The surface covered by the binder lay on orotidine 5'-phosphate decarboxylase from Methanococcoides burtonii, where several helices ended and ran into loops. It combined charged side chains, small hydrophobic patches and exposed backbone. The binder was a helical miniprotein of 94 residues, and each variant was made from the best design so far, the current lead, and compared with it. All structures and outcomes described here were computed, not measured.

Target sequence: MEKKNRLILALDVTDRENALRIANEVSDYVDSIKVGYPLVLGEGLSIVKELVEIAPVIADFKVADIPNTDRLICEHVFNAGAAGIITHGFTGRDSLDSCVKVANEFGTDVYVVTEMSHPGGVEFFRPVAEDIASMAVEAGASGVVAPATRPERVKDIRKIIGEELSIISPGVGAQGGSAADVIRAGADWVIVGRSIYNSDSPAEAAKKICDEMNC

Starting binder: MKFLAKAALEMRREYGGEKSANLFLKFLRDRGFEEEAKIFAKAAAEVAASGAKSDEERSKLLAEKAKKYGGDRLAKIINLYRRFVKEMRARRRR

The predicted pose of the binder on its target:
């Protein structure tokens, strides 16, 4: 994924018409659009085929199954046209290898969750987050997910993965994270949802966040 | 189609118009993506025949033709083009 604006929209709306309208409004200010189960369970995976005409799509399904099931999930997602997928890392190396293998066949990206951004994300992930980050490097993943709500964790994860893997960071705005702080800590992209898609002007909200990160 | 048009324009400016299209066709054929290569080749041929006068105009028309002929394969072609661009950039960094 090309790094231009350093902004990813988390498009967690539930209906097709709103999803497409917001995506078109923000397309000049985002490097990709992240969709998850809120939109896809409501509208079907075919919404990805429409969204990719506007911007690259990351499918945030937090894939967390055994190797053969992970392969089948990735095949469906990439056949729909997603440029990337978000997986968990706690299911182990063989499950991650299955995702990376499919992504290589399609020319797409895998982003591995190391630690989630909400308060409960420290309960089980923190003891293993750095091991997951190292595994992501060894498996040849495209990047990792690290929390904008804890910029020091982003800094720690960057030290482990070096400069070759990307960091995408959720939790900006509604969860209290700062876009500028997490970029300075080492993230390549921030992920923002409600502050953009609930705004009266999604384009202005997205532009403001991009401007904040240019410091 | 904004994304594909932009990426194609960058490749045309970097490598030349006809050369950039032929490099992507080779990328596709070398990897067994024959149906995607047929679609892209048809789109590229029509752009070449179109009388378009600028790389910007050609790149927009290419994206339009790829959409017209791509159908269910359009999203796959777009993702393969992203991989192609990444690989071309990696070669330059050597």
């Amino acid at each position: 994924m090309e790094k231009k604006n350093r902004l990813i929209l988390a498009l967690d709306v539930t209906d097709r018409e709103n999803a497409l309208r917001i995506a078109n409004e923000v397309s000049d200010y985002v490097d990709s659009i992240k969709v998850g189960y809120p939109l896809v369970l409501g509208e079907g995976l075919s919404i990805v085929k429409e969204l990719v005409e506007i911007a690259p799509v990351i499918a945030d399904f937090k894939v967390a199954d055994i190797p053969n099931t992970d392969r089948l999930i990735c095949e469906h997602v990439f056949n729909a046209g997603a440029a990337g997928i978000i997986t968990h890392g706690f299911t182990g190396r063989d499950s991650l290898d299955s995702c990376v293998k499919v992504a290589n066949e399609f020319g797409t990206d895998v982003y591995v969750v190391t630690e989630m951004s909400h308060p409960g994300g420290v309960e089980f992930f923190r003891p293993v987050a750095e091991d997951i980050a190292s595994m992501a490097v060894e498996a040849g993943a495209s990047g990792v997910v690290a929390p904008a709500t804890r910029p020091e964790r982003v800094k720690d994860i960057r030290k482990i993965i070096g400069e070759e893997l990307s960091i995408i960071s959720p939790g900006v705005g509604a969860q209290g994270g700062s876009a500028a702080d997490v970029i300075r800590a080492g993230a390549d992209w921030v992920i923002v949802g409600r502050s953009i898609y609930n705004s009266d002007s999604p384009a202005e909200a997205a532009k403001k966040i991009c401007d904040e990160m240019n410091c | 189609m904004k994304f594909l048009a932009k990426a194609a324009l960058e490749m045309r400016r970097e490598y030349g118009g006809e050369k950039s299209a032929n490099l992507f066709l080779k990328f596709l054929r070398d990897r067994g993506f024959e149906e995607e290569a047929k679609i892209f080749a048809k789109a590229a041929a029509e752009v070449a025949a179109s009388g378009a006068k600028s790389d910007e105009e050609r790149s927009k028309l290419l994206a339009e033709k790829a959409k017209k002929y791509g159908g269910d394969r359009l999203a796959k072609i777009i993702n393969l083009y992203r991989r192609f661009v990444k690989e071309m950039r990696a070669r330059r960094r050597r």

## Variant 1: K67A/A75P

The mutations fell in binder helices 4 and 5. The starting design had no reliable position on the target, so neither old residue had assignable contacts. The prediction for K67A/A75P was no change from this poor start. The variant could not be placed reliably either, and the start remained the lead.

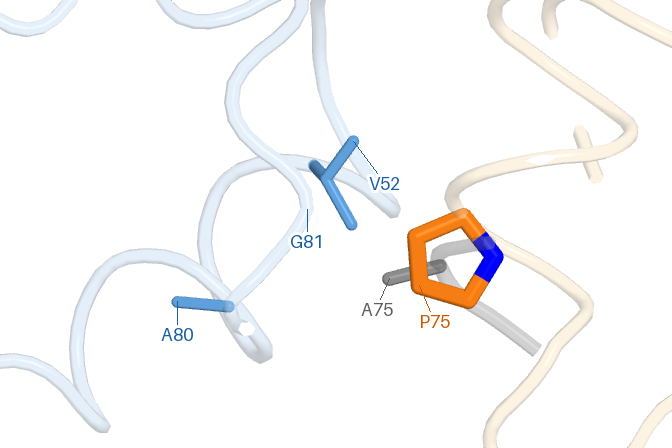
Binder mutation A75P with target V52, A80 and G81, showing the old side chain in gray, the new one in orange and target residues in blue. Dashes in these pictures mark polar contacts in a single prediction; some don't hold up in repeat predictions, and the text doesn't count them.

## Variant 2: R83Q/K86N

Two basic residues of helix 5, also without assignable contacts, became neutral amides. For this variant, the predicted strength of binding grew. A defined complex emerged, with binder Q83 resting on target G107 and hydrogen-bonding to its backbone, while binder N86 grazed target E2. An amide suits exposed backbone because it can both donate and accept hydrogen bonds, although neither mutation was tested alone. Both were carried forward.

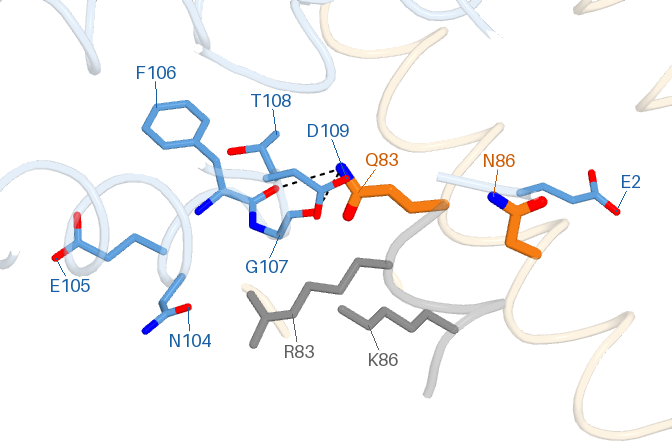
Binder mutations R83Q/K86N with target E2, F106, G107 and D109.

## Variant 3: K2T/F3W/N79Q

Near the binder's N terminus, K2 grazed target E53 and F3 formed a backbone-to-backbone hydrogen bond with it. In helix 5, binder N79 lay against target A83. K2T/F3W/N79Q greatly strengthened the modelled interaction and became the current lead.

The binder shifted. W3 kept the backbone bond and covered target A55 and P56, while Q79 hydrogen-bonded to the backbone of target F78 and A82 and contacted target G81 and T108. Binder K6 and K67 gained salt bridges to target D28 and E53, respectively, as binder D72 lost one to target K49. The larger ring and longer amide plausibly fitted more closely, but the gain belonged to the set.

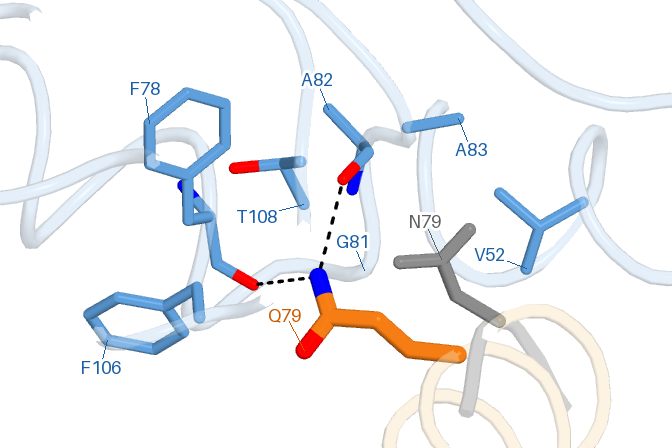
Binder mutation N79Q with target F78, G81, A82, A83 and T108.

## Variant 4: W3R/Q79M

This variant replaced the ring covering target A55 and P56 and the amide bonded to target F78 and A82. Relative to the current lead, it seemed to disfavor complex formation strongly in the predictions. No dependable binding arrangement remained. Methionine cannot reproduce an amide's hydrogen bonds, and arginine brings charge to a nonpolar patch, so either could have been responsible.

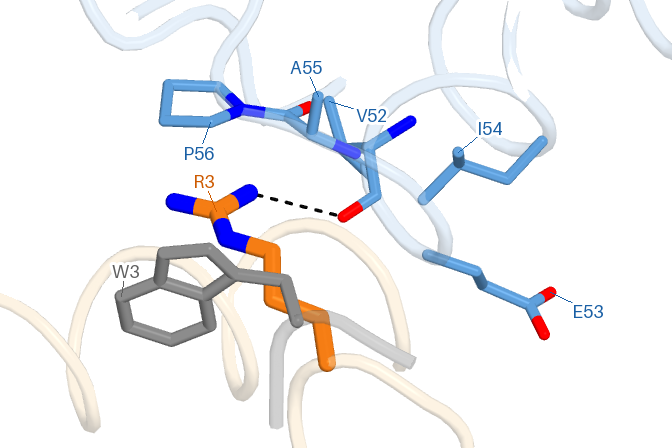
Binder mutation W3R with target E53, A55 and P56.

## Variant 5: W3F/L74N/R82N

Binder W3 covered target A55 and P56, L74 leaned on target E53, and R82 hydrogen-bonded to the backbone of target A83 and G107. W3F/L74N/R82N was expected to leave affinity about intact, and the lead stayed. F3 kept the backbone bond to target E53 and contacted target I54, A55 and P56, whereas both asparagines made only glancing contact. Phenylalanine therefore seemed an adequate substitute, and the old contacts at 74 and 82 either mattered little or were compensated.

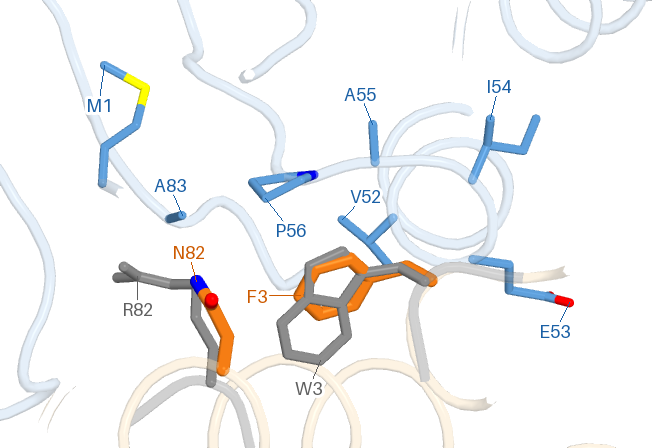
Binder mutations W3F/R82N with target E53, I54, A55, P56 and A83.

## Variant 6: T2R/L74Y/Q79A

Binder T2 skimmed target E53, L74 rested against it, and Q79 held the backbone of target F78 and A82. The computed result was a regression from the current lead. R2 formed a salt bridge and Y74 a hydrogen bond with target E53, but A79 retained only target G81. The binder also moved, drawing W3 off target A55 and P56. The new polar contacts apparently did not repay these losses.

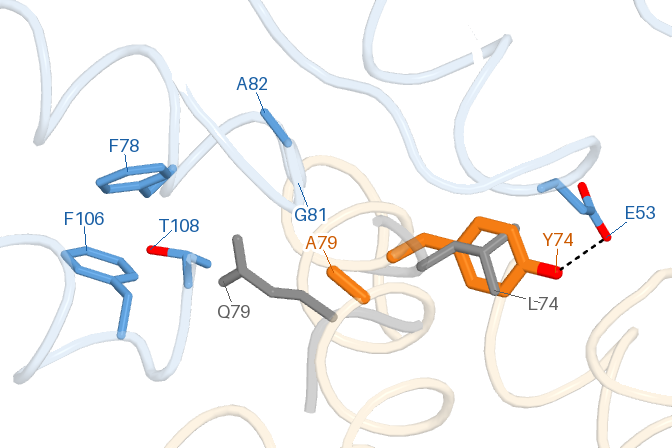
Binder mutations L74Y/Q79A with target E53, F78, G81 and A82.

## Variant 7: T2R/Q79N

Binder T2, at the edge of target E53, again became arginine, while Q79, bonded to target backbone, lost one methylene group. Predicted binding strength shrank sharply, and the binder had no reliable placement. Because T2R had allowed a defined complex in variant 6, suspicion fell on the shorter reach of asparagine. It had, however, supported a complex in variant 2, so context probably mattered.

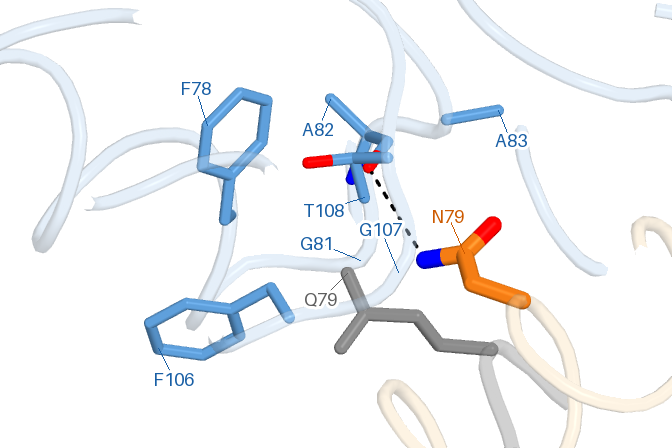
Binder mutation Q79N with target F78, G81, A82 and T108.

## Variant 8: I78V/Q83N

Binder I78 lay against target V52 and E53, and Q83 against target G107. Shortening each by one carbon greatly weakened the modelled interaction. V78 reached only target V52, while N83 kept target G107 and added a hydrogen bond to the backbone of target F106. Looser packing may have contributed, but these modest changes did not explain so large a loss.

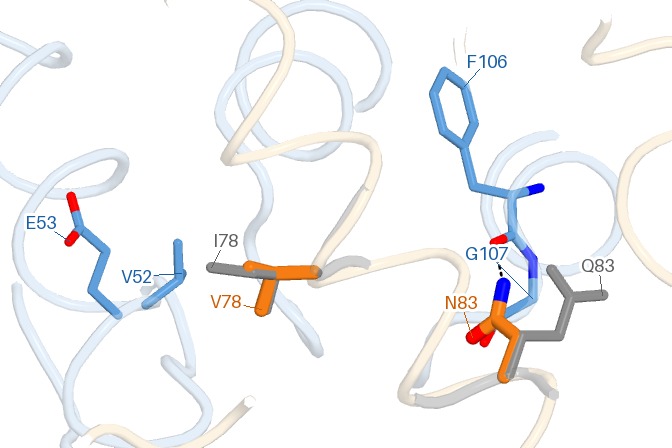
Binder mutations I78V/Q83N with target V52, E53, F106 and G107.

## Variant 9: T2H/Q83M

Binder T2 scarcely met target E53, and Q83 sat on target G107. T2H/Q83M appeared to disfavor complex formation in the predictions. H2 hydrogen-bonded to target E53 and M83 spread across target F106 and G107, but W3 lost target A55 and P56, and Q79 lost target G81. Local gains seemed to come at the expense of fit elsewhere.

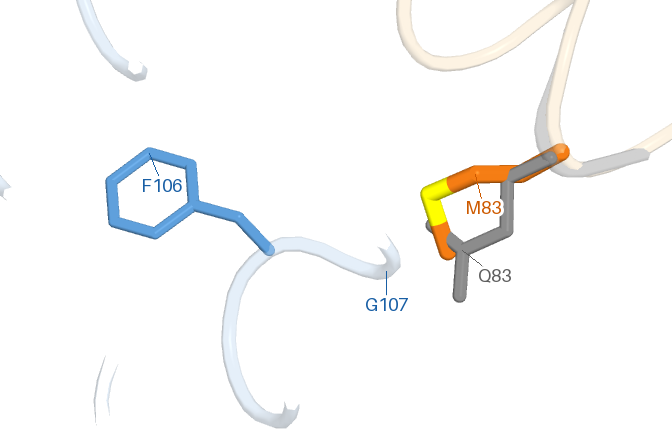
Binder mutation Q83M with target F106 and G107.

## Variant 10: K6L/R82T

Binder K6, in helix 1, formed a salt bridge with target D28, and R82 bonded to the backbone of target A83 and G107. K6L/R82T was expected to lower affinity greatly, and no trustworthy complex formed. Since R82 had been replaceable in variant 5, the lost salt bridge was a reasonable suspect, although β-branched threonine might also have disturbed helix 5.

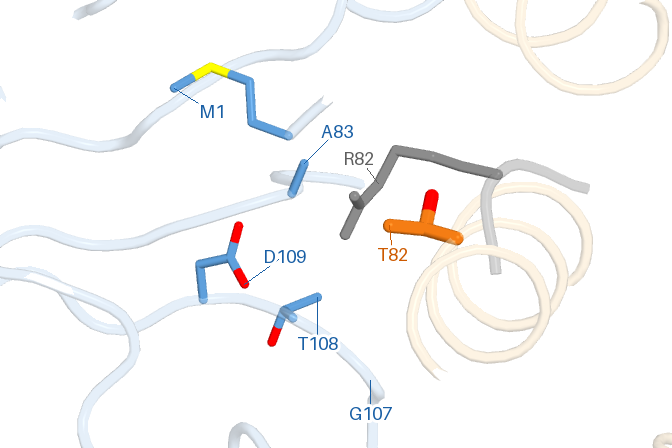
Binder mutation R82T with target A83, G107 and T108.

## Variant 11: K67A/V85M

Binder K67, in helix 4, paired with target E53, whereas V85 had no persistent target contact. The prediction was a regression from the current lead. A67 hardly reached target E53, M85 found no steady partner, and W3 and Q79 lost some packing. Removal of the salt bridge was the simplest interpretation, though it was not isolated.

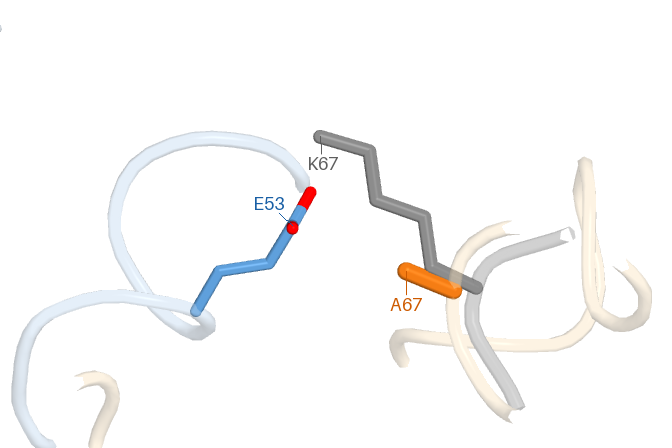
Binder mutation K67A with target E53.

## Variant 12: R58K/Q79L

Binder R58, in helix 4, made no lasting target contact, while Q79 hydrogen-bonded to the backbone of target F78 and A82. For R58K/Q79L, predicted binding strength grew slightly, and the variant became the current lead.

L79 gave up those bonds and nestled against target G81, A82, A83 and T108, and K58 remained disengaged. The binder shifted, so that W3 lost its backbone bond and its packing on target A55 and P56. In exchange, binder F33 and K76 met target F106, and K76 hydrogen-bonded to target N79. Nonpolar packing in this new position apparently offset what was lost.

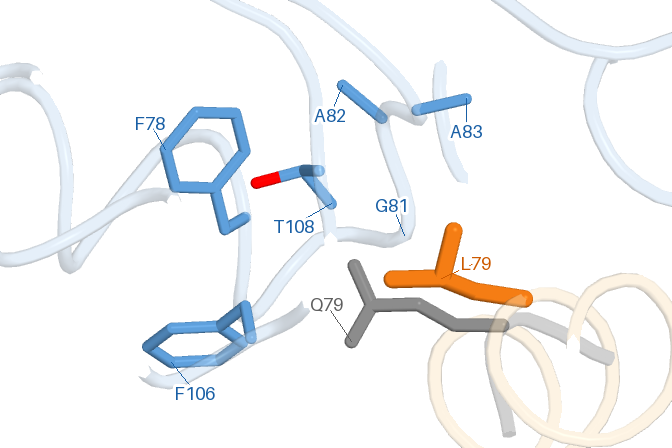
Binder mutation Q79L with target G81, A82, A83 and T108.

## Variant 13: I78N/L79H

Binder I78 now rested on target E53, and L79 on the target loop from G81 to A83 and on target T108. I78N/L79H severely weakened the predicted interaction. The binder could no longer be placed with confidence, plausibly because two polar groups had replaced the hydrophobic center of helix 5's contact face.

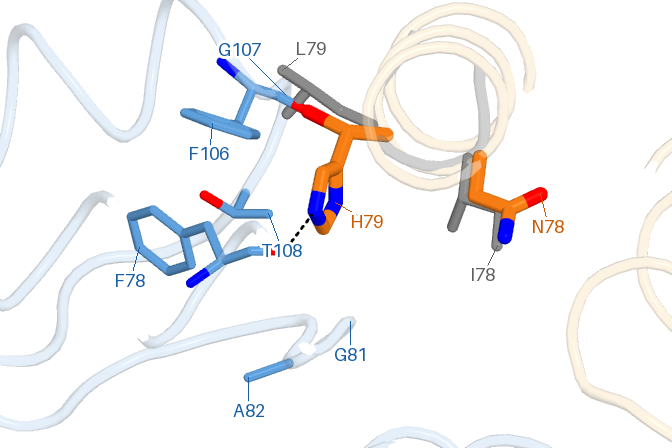
Binder mutations I78N/L79H with target G81, A82, F106 and T108, the old binder superimposed on the new pose.

## Variant 14: L79T/N86R

Binder L79 lay between the target's G81 loop and T108, and N86 brushed target E2. Relative to the current lead, L79T/N86R was predicted to disfavor complex formation. R86 gained a salt bridge to target D109, but T79 only skimmed target G81 and F106. The binder shifted, restoring W3's earlier contacts while F33 left target F106. Threonine was probably too small to replace leucine's packing, though arginine may also have contributed.

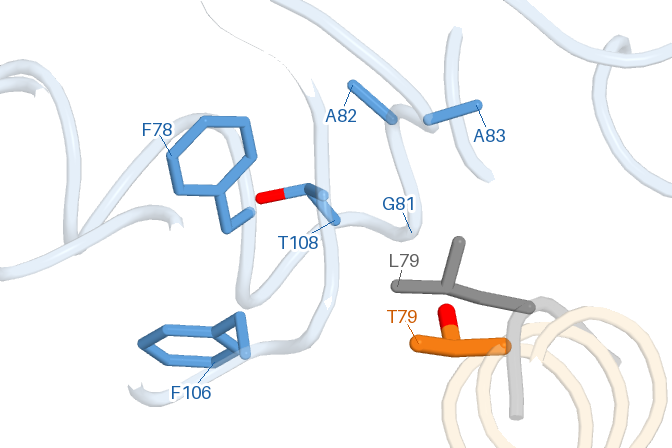
Binder mutation L79T with target G81, A82, A83 and F106.

## Variant 15: L80I/N86R

Binder L80 and N86 made only marginal contact with target F106 and E2, respectively. L80I/N86R was expected to lower affinity. I80 had no steady partner, while R86 bonded to the backbone of target G107 and again paired with target D109. As W3 re-engaged, binder F33 and K76 left target F106. A similar shift in both N86R variants suggested that the salt bridge drew the binder away from a better arrangement.

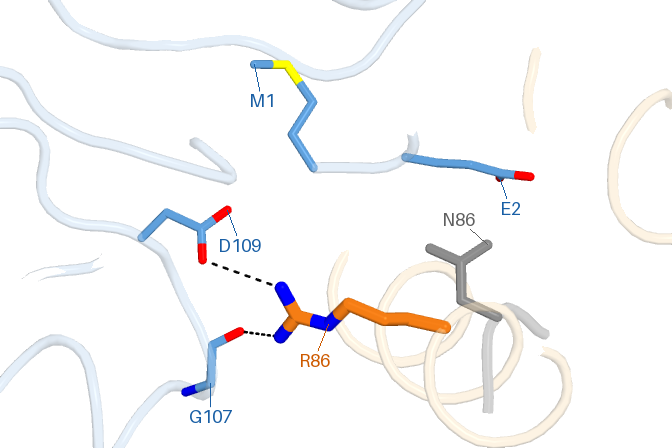
Binder mutation N86R with target E2, G107 and D109.

## Variant 16: K76L/N86K

Binder K76 hydrogen-bonded to target N79 and lay along target F106, while N86 grazed target E2. The computed outcome was a slight regression. L76 preserved the packing but not the hydrogen bond, and K86 just reached target M1. Lysine may have suited position 76 because it offered both a hydrocarbon stem and a polar tip.

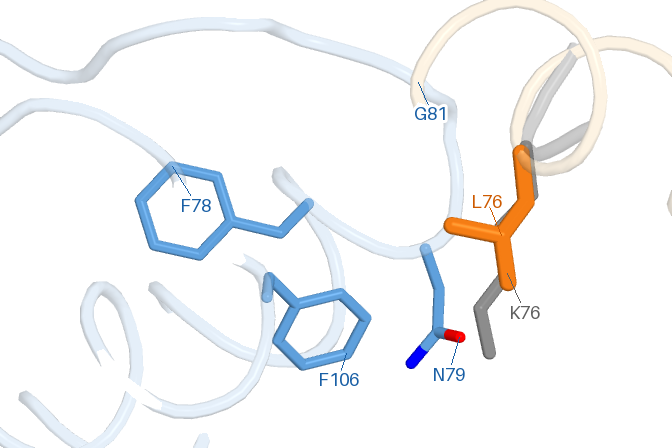
Binder mutation K76L with target N79 and F106.

## Variant 17: K76M/R89P

Binder K76 contacted target N79 and F106, and R89 formed a salt bridge with target E2. For K76M/R89P, predicted binding strength shrank. M76 touched both partners without hydrogen bonding, P89 made no steady contact, and F33 lost target F106. New salt bridges from binder D72 and R93 to target K49 and E2 apparently did not compensate, and proline may also have distorted helix 5.

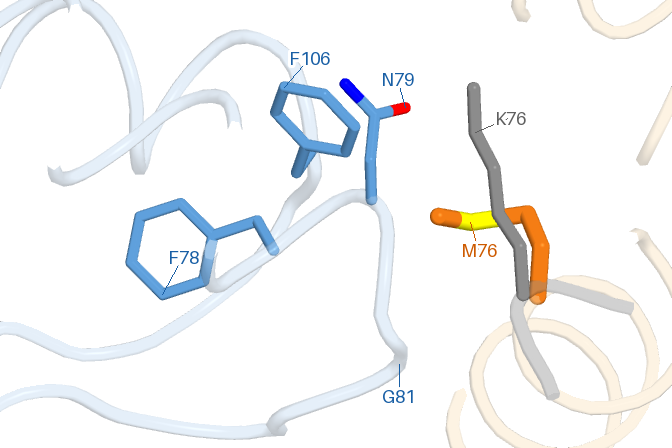
Binder mutation K76M with target N79 and F106.

## The final design and what the target wanted

The best design was variant 12, which carried K2T/F3W/R58K/N79L/R83Q/K86N. It had a confidently modelled interface and was predicted to bind far better than the start.

Final binder: MTWLAKAALEMRREYGGEKSANLFLKFLRDRGFEEEAKIFAKAAAEVAASGAKSDEEKSKLLAEKAKKYGGDRLAKIILLYRQFVNEMRARRRR

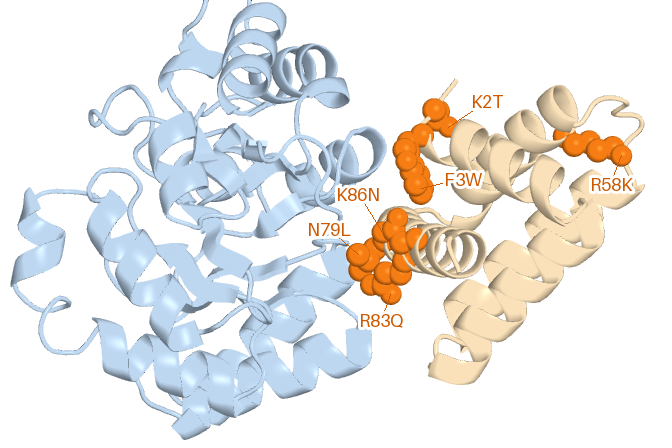
The final complex, with the target in pale blue, the binder in pale orange and side chains that differ from the start as orange spheres.

The predictions favored an interface carried by binder helix 5, although mutations always came in groups and individual preferences remained inferences. At its center, they favored isoleucine at 78 against target E53, and a side chain at 79 that fitted the target's G81 loop, either leucine by packing or glutamine by hydrogen bonding. Glutamine at 83 suited the backbone of target F106 and G107. Lysine at 76 bonded to target N79 and joined binder F33 on target F106. Around these, binder A75 met target K49, R89 paired with target E2, and R82 bonded to the backbone of target V52 while covering target A55 and P56. In the arrangement with glutamine at 79, an aromatic residue at 3 and lysines at 6 and 67 also appeared useful.

The predictions disfavored variants that shortened binder positions 78, 79 or 83, made 78 and 79 polar together, or placed methionine at 83, arginine at 86 or proline at 89. Above all, they favored preserving the fit of helix 5 over adding hydrogen bonds or salt bridges at the rim.